A minibinder on the N-terminal domain of a bacterial DNA ligase

The surface covered by this binder is a loop with greasy residues in its middle and charged residues at its end, together with a neighbouring helix that offers more greasy side chains and several positive charges nearby. It belongs to an NAD-dependent DNA ligase N-terminal domain-containing protein from Prochlorococcus; ligases of this family seal breaks in DNA strands. No binding was measured: the structures and the effects of the edits were all computed by a structure prediction model.

Target sequence: MKTYLEERIEWYDDNYRNGNALISDKQFDQLEKNLLRTNPNCDYFKKKNKLVLPSLEKDSIDEFLKGLLVDTRLLIEPKIDGCAVALQYRDGTLEKAISRKGVDITSKLIKVQDIPNNLPLRGVLQVRGELYAPNQSPNISQRIASGFLRAKEGFSERLSFCAFQILNSTLNQYESKKNLSKLGFTIPQDISCNFTSQVEVFRKQWLEGKLFSKYPTDGIVVKINSRKLQLIREKSNLDYPYWQVAIKR
Starting binder, a 90-residue minibinder: GIKEEIKILEKILAKLDKERAKLRTEIYRIAGLKGGDPDKDDEEIHFDLEAKKLSPKKRKQAIKVNAKYKIVVKNMGKVFKRIVELKFQL

Modelled complex:
Amino acid sequence: MKTYLEERIEWYDDNYRNGNALISDKQFDQLEKNLLRTNPNCDYFKKKNKLVLPSLEKDSIDEFLKGLLVDTRLLIEPKIDGCAVALQYRDGTLEKAISRKGVDITSKLIKVQDIPNNLPLRGVLQVRGELYAPNQSPNISQRIASGFLRAKEGFSERLSFCAFQILNSTLNQYESKKNLSKLGFTIPQDISCNFTSQVEVFRKQWLEGKLFSKYPTDGIVVKINSRKLQLIREKSNLDYPYWQVAIKR
Amino acid sequence: GIKEEIKILEKILAKLDKERAKLRTEIYRIAGLKGGDPDKDDEEIHFDLEAKKLSPKKRKQAIKVNAKYKIVVKNMGKVFKRIVELKFQL
């Protein structure tokens, strides 16, 4: 069932596509952020394949856990600095890949060795991951990946891909990543933890170059593992943050 | 030495973990919920939302137990942080 906000955003988007920009890009982006907060699994986002990762400042981990038991299971992943992409497979075949801006990049991503072109599965699988250049500083990695996606001809040999989320998952984050690995994706290193001070310790280790050093990172990502809790945060009112957060320097 | 201090802290952490498990189980019992195993996602709860479903008397009780639970977990975090600091010095 579509919400009022979803119907409004679809209407503005349709008018824009027909040459009638009814609101500014900034106003539209704010409405999309609000819709993502309240109804992230709605048809609008599935059709647009919109990728947004919320970020919070360092003292926000207590707010991130607002309303939860303090030992809620968390996963900590590298925040790889590259280009976020979404992949759609149908009956095991890579059907479509899009960039953060919604641009069809399928012809580019079939050249990337770490992205399987065929999977042993039936049905539809939607995967989010990061395209990046290994052994580079974060900013350089992002520029190399972005350049590859924009160039008419580019060298995919400089690029790696890590899959970090199944968009249409019914599984928790740990099991989702395990399934991605079994399907042939490269998944990022992670750390399982249960309480806030563990996150702070691992953030410090990351800052000191002792964690996730094989990736060009500009932070860490903290994720709620439980799919039940993720669904609550995906339907969230404005009082609760999304189920994953970026923690930067 | 450092290795002996780590052993003592690991014993303290294990003792705190047993208390954490007891308090977590008590929260679930007050809420009329089965489980409480942190390794099973379907047993994870949103405490604020579950507490709102309870009678005023049970909600007050659950909040009181949750406050004790937060203190135990906070202390576990302090012990864990110290263990990591000491292991770094090895």

In the starting model, the binder met the target's loop, Gly67 to Arg73, with three of its own segments. Arg20 and Arg24 on its first helix formed salt bridges with the target's Asp71. A binder loop and the start of the second helix, from Asp39 to Asp48, ran along Gly67, Leu69 and Arg73. The third helix, from Tyr69 to Phe88, lay against the target's Val70, Phe195 and Val201. Each edit below was made on the working design, meaning the best one so far.

The first design carried Phe47 to Tyr. Checked in silico, it looked like a large binder downgrade. Phe47 sat at the start of the binder's second helix, packed on the target's Leu69 and paired backbone to backbone with Gly67. With Tyr47 the model gave no trustworthy placement, so no new contacts could be read. Tyrosine's added hydroxyl may have suited greasy Leu69 poorly. The working design was unchanged.

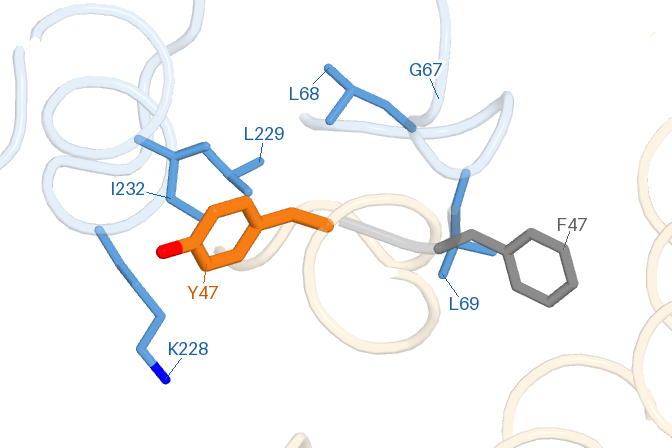
Close-up of the Phe47 to Tyr edit laid onto the earlier design's pose, with the old side chain gray, the new one orange, and the target's Gly67, Leu68, Leu69, Lys228, Leu229 and Ile232 blue. Dashes in these pictures mark polar contacts in a single prediction; the text goes by what most predictions agree on, which may be fewer bonds.

The next design carried His46 to Asp, and with it the binder was predicted to attach to the target much less firmly. In the loop just before helix 2, His46 had hydrogen-bonded to the backbone of the target's Gly67 and packed on Gly67, Leu68, Ile232 and Tyr240. The model could not place the Asp46 version reliably. A likely reason is that aspartate is smaller and charged, a poor replacement for histidine's ring beside greasy residues. The edit was dropped.

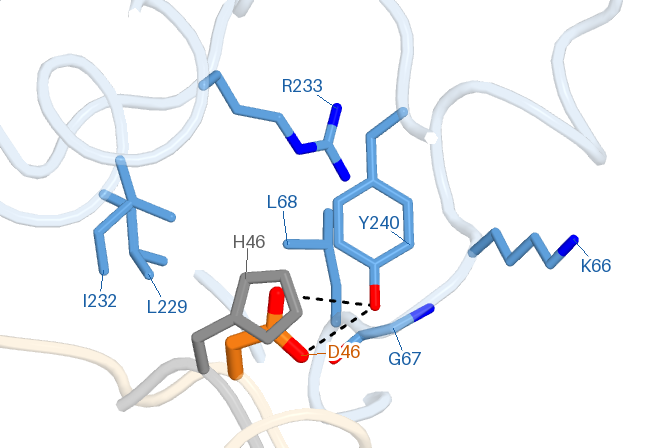
Close-up of the His46 to Asp edit with the target's Lys66, Gly67, Leu68, Leu229, Ile232, Arg233 and Tyr240.

Then came Met76 to Asn. As a result of this edit, predicted affinity toward the target was lost, by a plain margin. Met76, on helix 3, packed on the target's Phe195. Asn76 still touched Phe195, and the binder's Arg20 now reached it too, but the binder's Phe80 let go of it. Asparagine is polar and was probably a less comfortable neighbour for an aromatic ring. Met76 stayed.

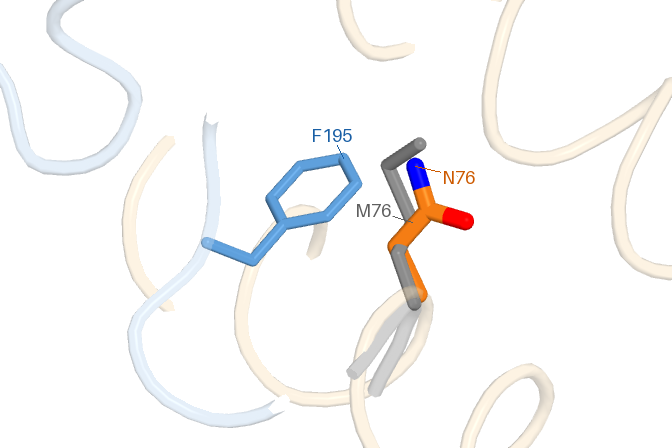
Close-up of the Met76 to Asn edit with the target's Phe195.

Position 47 came up again, this time as Phe47 to Glu. Relative to the working design, the edit was predicted to make the interaction with the target much weaker. Phe47's packing on Leu69 and its backbone pairing with Gly67 were again what stood to be lost, and again the model offered no dependable pose. Glutamate would place a negative charge where a greasy ring had faced leucine, which plausibly accounts for the drop. Phe47 was kept.

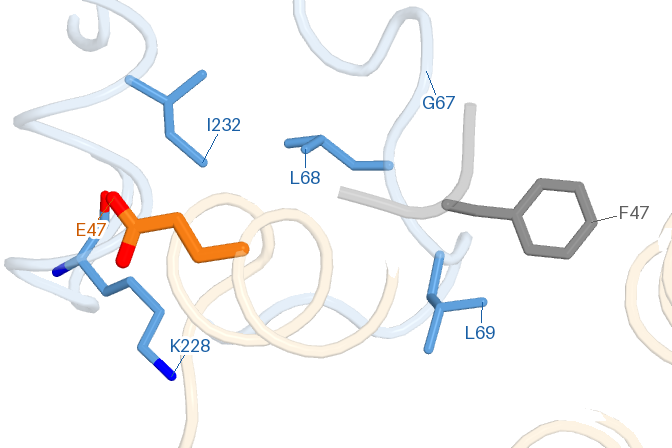
Close-up of the Phe47 to Glu edit laid onto the earlier design's pose, with the target's Gly67, Leu68, Leu69, Lys228 and Ile232.

One residue along was Asp48 to Val. Checked in silico, this looked like a large binder downgrade. Asp48, also at the start of helix 2, packed on the target's Gly67 and shared a backbone-to-backbone hydrogen bond with it. The Val48 version had no pose that could be trusted. Valine swaps an acidic side chain for a greasy one, and that loss of charge and polarity may have mattered here. The working design still held Asp48.

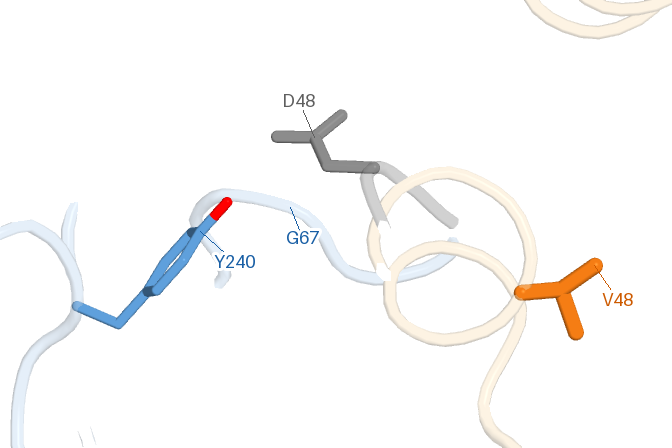
Close-up of the Asp48 to Val edit laid onto the earlier design's pose, with the target's Gly67 and Tyr240.

Asp41 to Pro followed, in the binder loop ahead of helix 2. Carrying it, the binder was predicted to attach to the target more firmly. Asp41 had hydrogen-bonded to the target's Asn172, packed on Asn172, Asn225 and Ser226, and used its backbone to bond to Ser226. Pro41 gave all this up and packed on Arg73 instead, while the binder's neighbouring Asp42 took up a hydrogen bond to Asn172. Phe80's contact with Phe195 also went. The contact list alone does not explain the gain, since more was lost than found. Pro41 was carried forward into the working design.

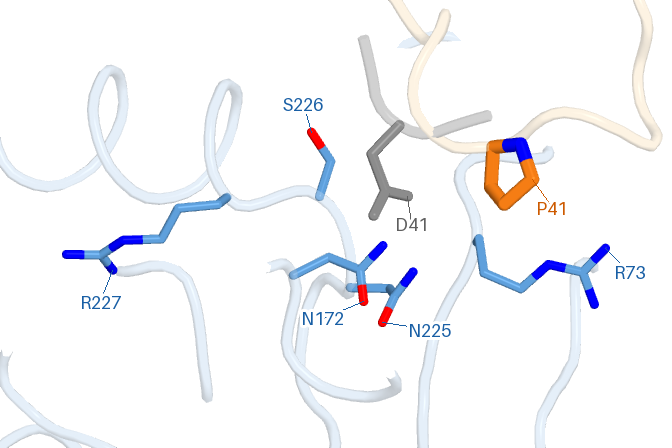
Close-up of the Asp41 to Pro edit with the target's Arg73, Asn172, Asn225, Ser226 and Arg227.

Next door, on the new background, was Lys40 to Asp. As a result of this edit, predicted affinity toward the target was lost, and by a large margin. Neither Lys40 nor Asp40 held a steady contact with the target, and the one listed change, Arg20 packing on the target's Asp71, was a gain. The contacts therefore do not explain the result. One possibility is that a further negative charge was unwelcome in a binder loop already rich in acidic residues. Lys40 remained.

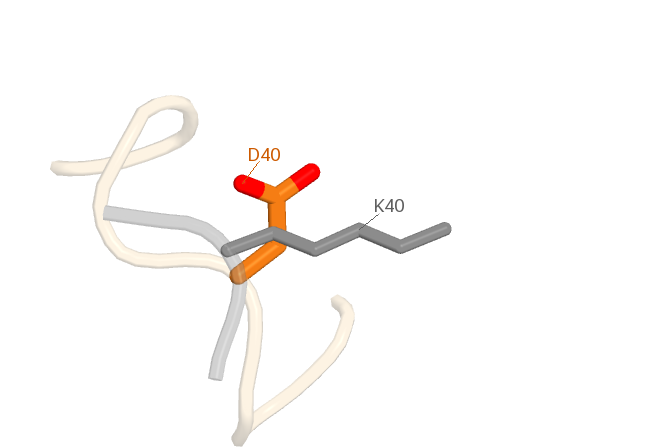
Close-up of the Lys40 to Asp edit, with no target residue near enough to be drawn.

Phe47 to Asp was tried next. Relative to the working design, it was predicted to make the interaction with the target much weaker. The phenylalanine still packed on the target's Leu69 and paired with Gly67 through its backbone; for Asp47 the model again found no convincing arrangement. Aspartate is both smaller than phenylalanine and charged, so it probably could not replace the greasy contact with Leu69. The edit was not kept.

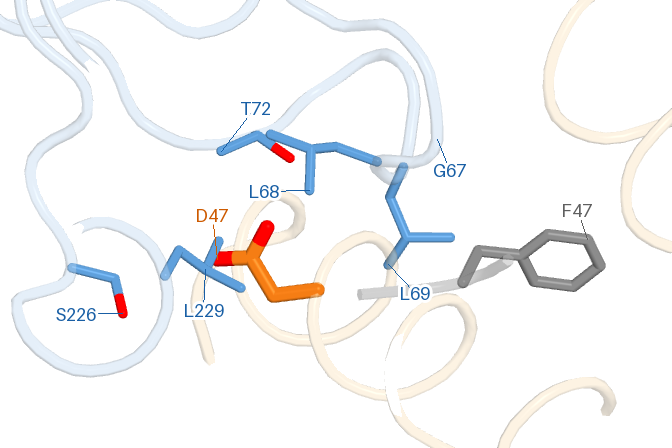
Close-up of the Phe47 to Asp edit laid onto the earlier design's pose, with the target's Gly67, Leu68, Leu69, Thr72, Ser226 and Leu229.

His46 to Asp was then repeated, now with Pro41 in place. Checked in silico, it looked like a large binder downgrade. This time the pose could be read. Asp46 packed on the target's Gly67 and Tyr240 and hydrogen-bonded to Tyr240, but the bond to Gly67's backbone and the packing on Leu68 and Ile232 were gone. The binder's Asp48 also lost its backbone pairing with Gly67 and its hydrogen bond to Tyr240. New packing by Arg20, Arg24 and Leu49 did not make up for it. The smaller, charged side chain probably served the greasy residues less well. His46 stayed.

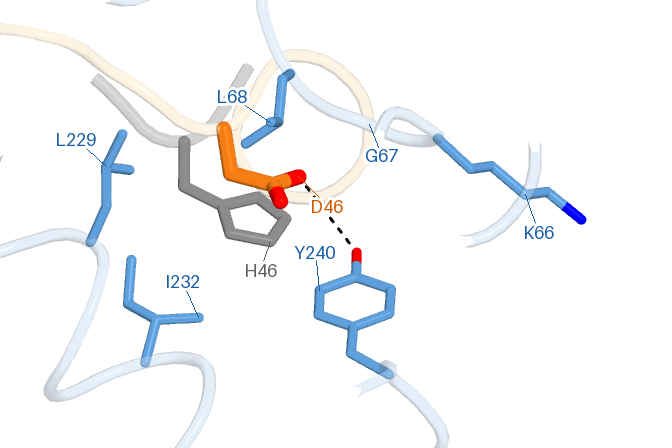
Close-up of the His46 to Asp edit, with Pro41 in place, and the target's Lys66, Gly67, Leu68, Leu229, Ile232 and Tyr240.

Back on helix 3, the edit was Met76 to Ile. Carrying it, the binder was predicted to attach to the target much less firmly. Ile76 still packed on the target's Phe195, as Met76 had, but the binder's Phe80 and Val84 both lost their packing on Val201. Isoleucine is as greasy as this spot could ask for, so greasiness alone was not enough; its branched shape may have fitted less well than methionine's slim chain. The working design did not change.

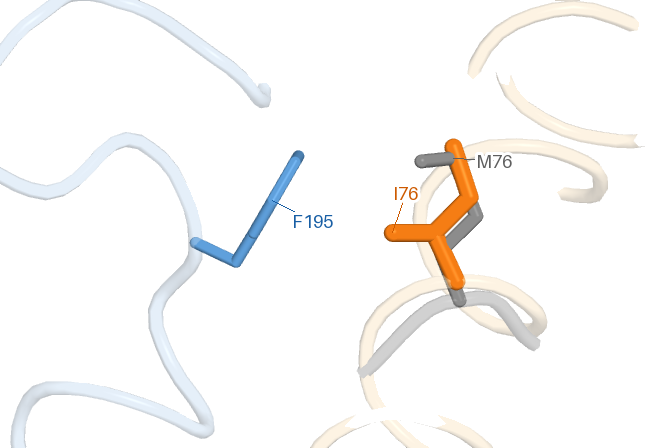
Close-up of the Met76 to Ile edit with the target's Phe195.

At position 46, His46 to Leu was the next edit. As a result, predicted affinity toward the target was lost, again by a large margin. Leu46 kept the packing on the target's Gly67, Leu68 and Tyr240 but not on Ile232, and the hydrogen bond to Gly67's backbone disappeared. Asp48's backbone pairing with Gly67 went as well, along with Val84's packing on Val201. Leucine's side chain cannot hydrogen-bond, which fits the loss at Gly67. Histidine was retained.

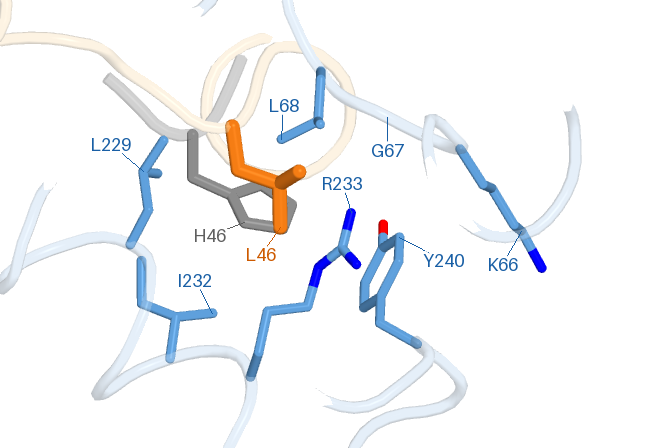
Close-up of the His46 to Leu edit with the target's Lys66, Gly67, Leu68, Leu229, Ile232, Arg233 and Tyr240.

Near the far end of helix 3 came Phe88 to Asn. Relative to the working design, this edit was predicted to make the interaction with the target stronger. Phe88 had packed on the target's Lys210, and Asn88 did the same. Elsewhere, Arg20 and Arg24 gained packing on Asp71 and Tyr28 on Leu69, while Val73 lost its packing on Asp71. A polar side chain may simply be better company for a charged lysine than a greasy ring. Asn88 joined Pro41 in the working design.

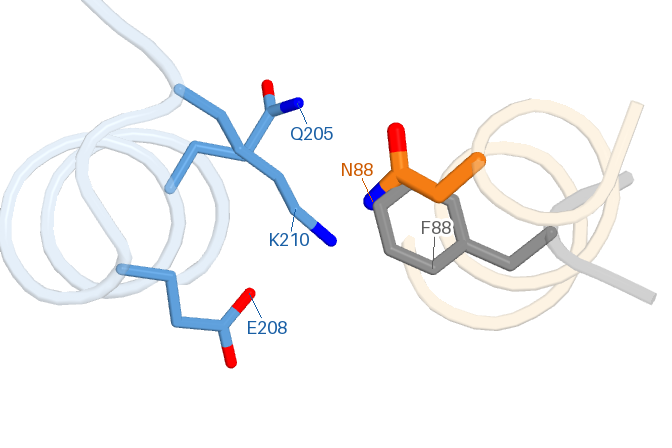
Close-up of the Phe88 to Asn edit with the target's Gln205, Glu208 and Lys210.

Phe47 to Tyr was then repeated on this updated background. Checked in silico, it looked like a large binder downgrade. Here Tyr47 kept both of its predecessor's contacts, the packing on the target's Leu69 and the backbone pairing with Gly67. The losses were beside it: Asp42 let go of Asn172, and His46 no longer packed on Leu68. The extra hydroxyl, awkward beside a leucine, may have disturbed its neighbours. Phe47 remained.

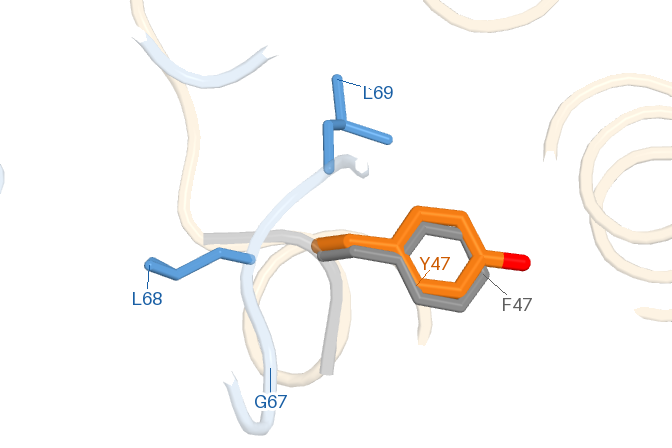
Close-up of the Phe47 to Tyr edit, with Pro41 and Asn88 in place, and the target's Gly67, Leu68 and Leu69.

His46 to Asp also returned on the updated background. Carrying it, the binder was predicted to attach to the target less firmly, by a plain margin. His46 now also hydrogen-bonded to the target's Arg233. Asp46 lost that bond, the one to Gly67's backbone, and the packing on Leu68 and Ile232, keeping Gly67 and Tyr240 and bonding to the latter. Asp39 gained a salt bridge with Arg73 and Pro41 new contacts with Asn172 and Ser226, but Asp42 lost Asn172. The small acid again seemed unable to cover histidine's range of partners. The edit was set aside.

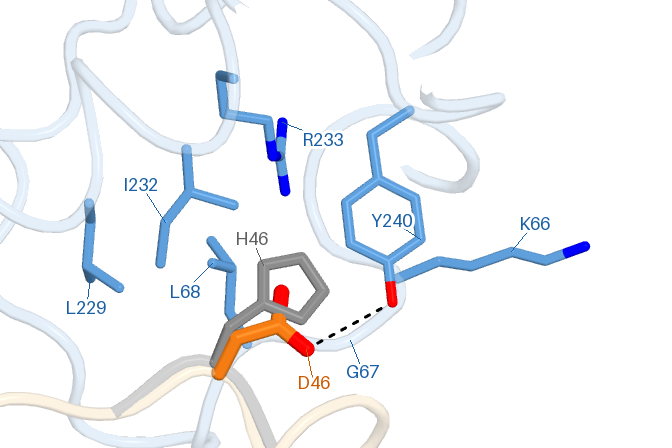
Close-up of the His46 to Asp edit, with Pro41 and Asn88 in place, and the target's Lys66, Gly67, Leu68, Leu229, Ile232, Arg233 and Tyr240.

Pro38 to Gly altered the binder loop a little earlier in the chain. As a result of this edit, predicted affinity toward the target was neither gained nor lost. Neither Pro38 nor Gly38 held a steady contact with the target, and no other contact changed, which agrees with the flat result. Pro38 was left in place.

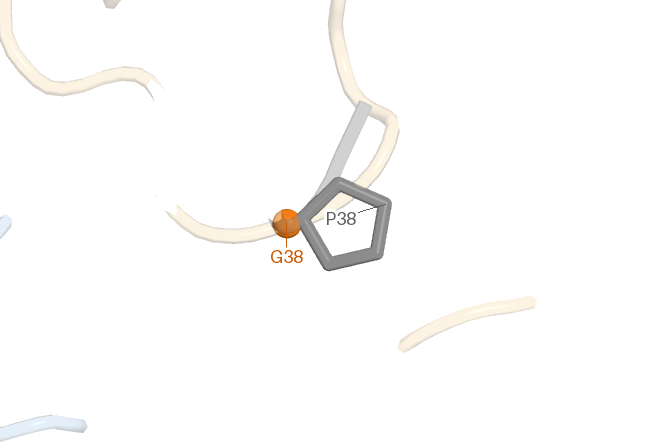
Close-up of the Pro38 to Gly edit, with no target residue near enough to be drawn.

On helix 1, the edit was Arg20 to Asn. Relative to the working design, it was predicted to make the interaction with the target much weaker. Arg20 had packed on the target's Asp71 and formed a salt bridge with it; Asn20 managed only a hydrogen bond. Val73 and Gly77 also lost their backbone hydrogen bonds to Ser197, and Val84 its packing on Gln205. Asparagine has no charge to offer an aspartate, a likely part of the cost. Arg20 stayed.

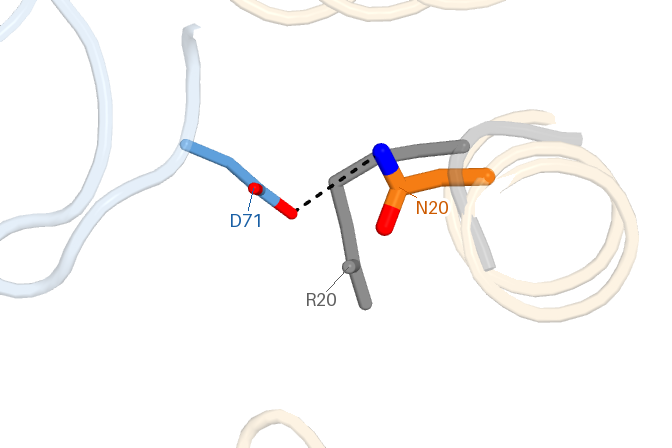
Close-up of the Arg20 to Asn edit with the target's Asp71.

Ile27 to Val was another helix 1 edit. Checked in silico, it looked like a wash. Ile27 made only slight contact with the target's Leu69, and Val27 did likewise. The two side chains are both greasy and differ little in size, so a small effect is no surprise. Ile27 was kept.

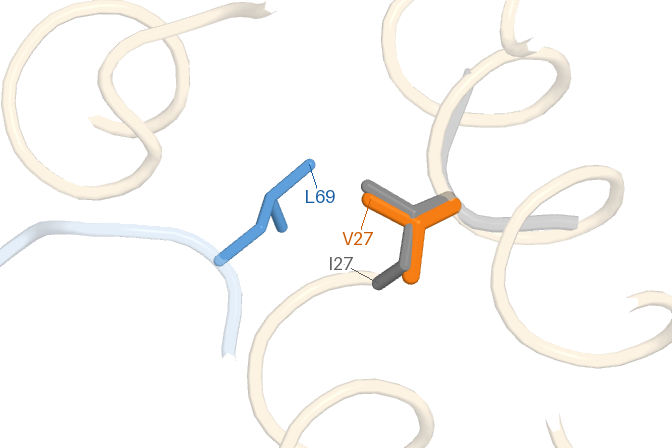
Close-up of the Ile27 to Val edit with the target's Leu69.

The last edit was His46 to Phe. Carrying it, the binder was predicted to attach to the target much less firmly. His46's hydrogen bonds to Gly67's backbone and to Arg233, and its packing on Gly67, Leu68, Ile232 and Tyr240, were all at stake, and the model gave no settled pose for Phe46. Phenylalanine keeps an aromatic ring but cannot hydrogen-bond through its side chain, a probable reason for the loss. The working design stood.

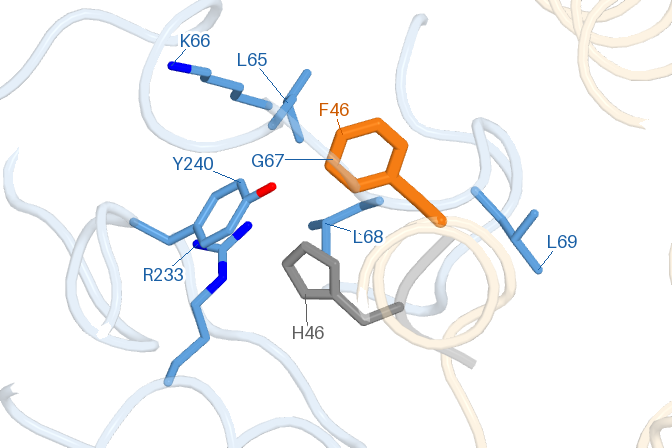
Close-up of the His46 to Phe edit laid onto the earlier design's pose, with the target's Leu65, Lys66, Gly67, Leu68, Leu69, Arg233 and Tyr240.

The overall best was therefore the design with Asp41 to Pro and Phe88 to Asn, predicted to bind far better than the start.

Final binder: GIKEEIKILEKILAKLDKERAKLRTEIYRIAGLKGGDPDKPDEEIHFDLEAKKLSPKKRKQAIKVNAKYKIVVKNMGKVFKRIVELKNQL

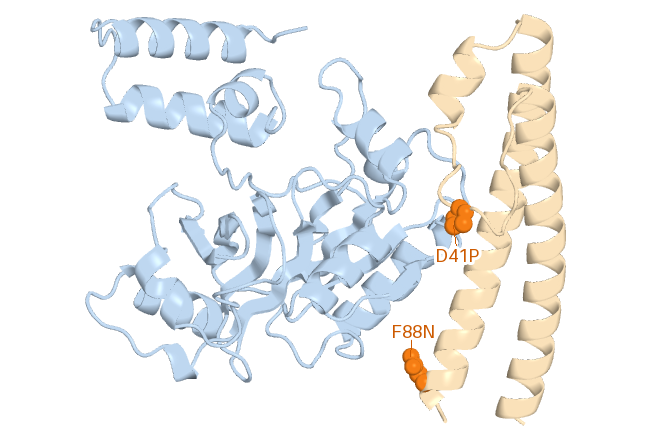
The whole final complex, with the target pale blue, the binder pale orange, and the side chains that differ from the start shown as orange spheres.

What does this target want from a binder? The predictions favored a histidine at position 46, facing Gly67, Leu68, Ile232 and Tyr240: a small acid, a leucine and a phenylalanine all did worse, which suggests that both packing and hydrogen bonding count there. At 47 they favored phenylalanine against Leu69, with no gain from tyrosine or either acid. Asp48 beside Gly67 and Arg20 opposite Asp71 each beat the single replacement tried. At 76, facing Phe195, methionine was preferred to both a polar residue and a branched greasy one.

Two positions favored change: proline over aspartate at 41, for reasons the contacts leave open, and asparagine over phenylalanine at 88, near Lys210. Positions 27 and 38 tolerated the one edit each received. The things to avoid, on this evidence, are acids at 46 and 47, an added negative charge at 40, and the loss of the positive charge at 20. Tyr69, Val73, Phe80 and Val84 also line the modelled interface, but they were never edited, so their importance is only suggested by their contacts.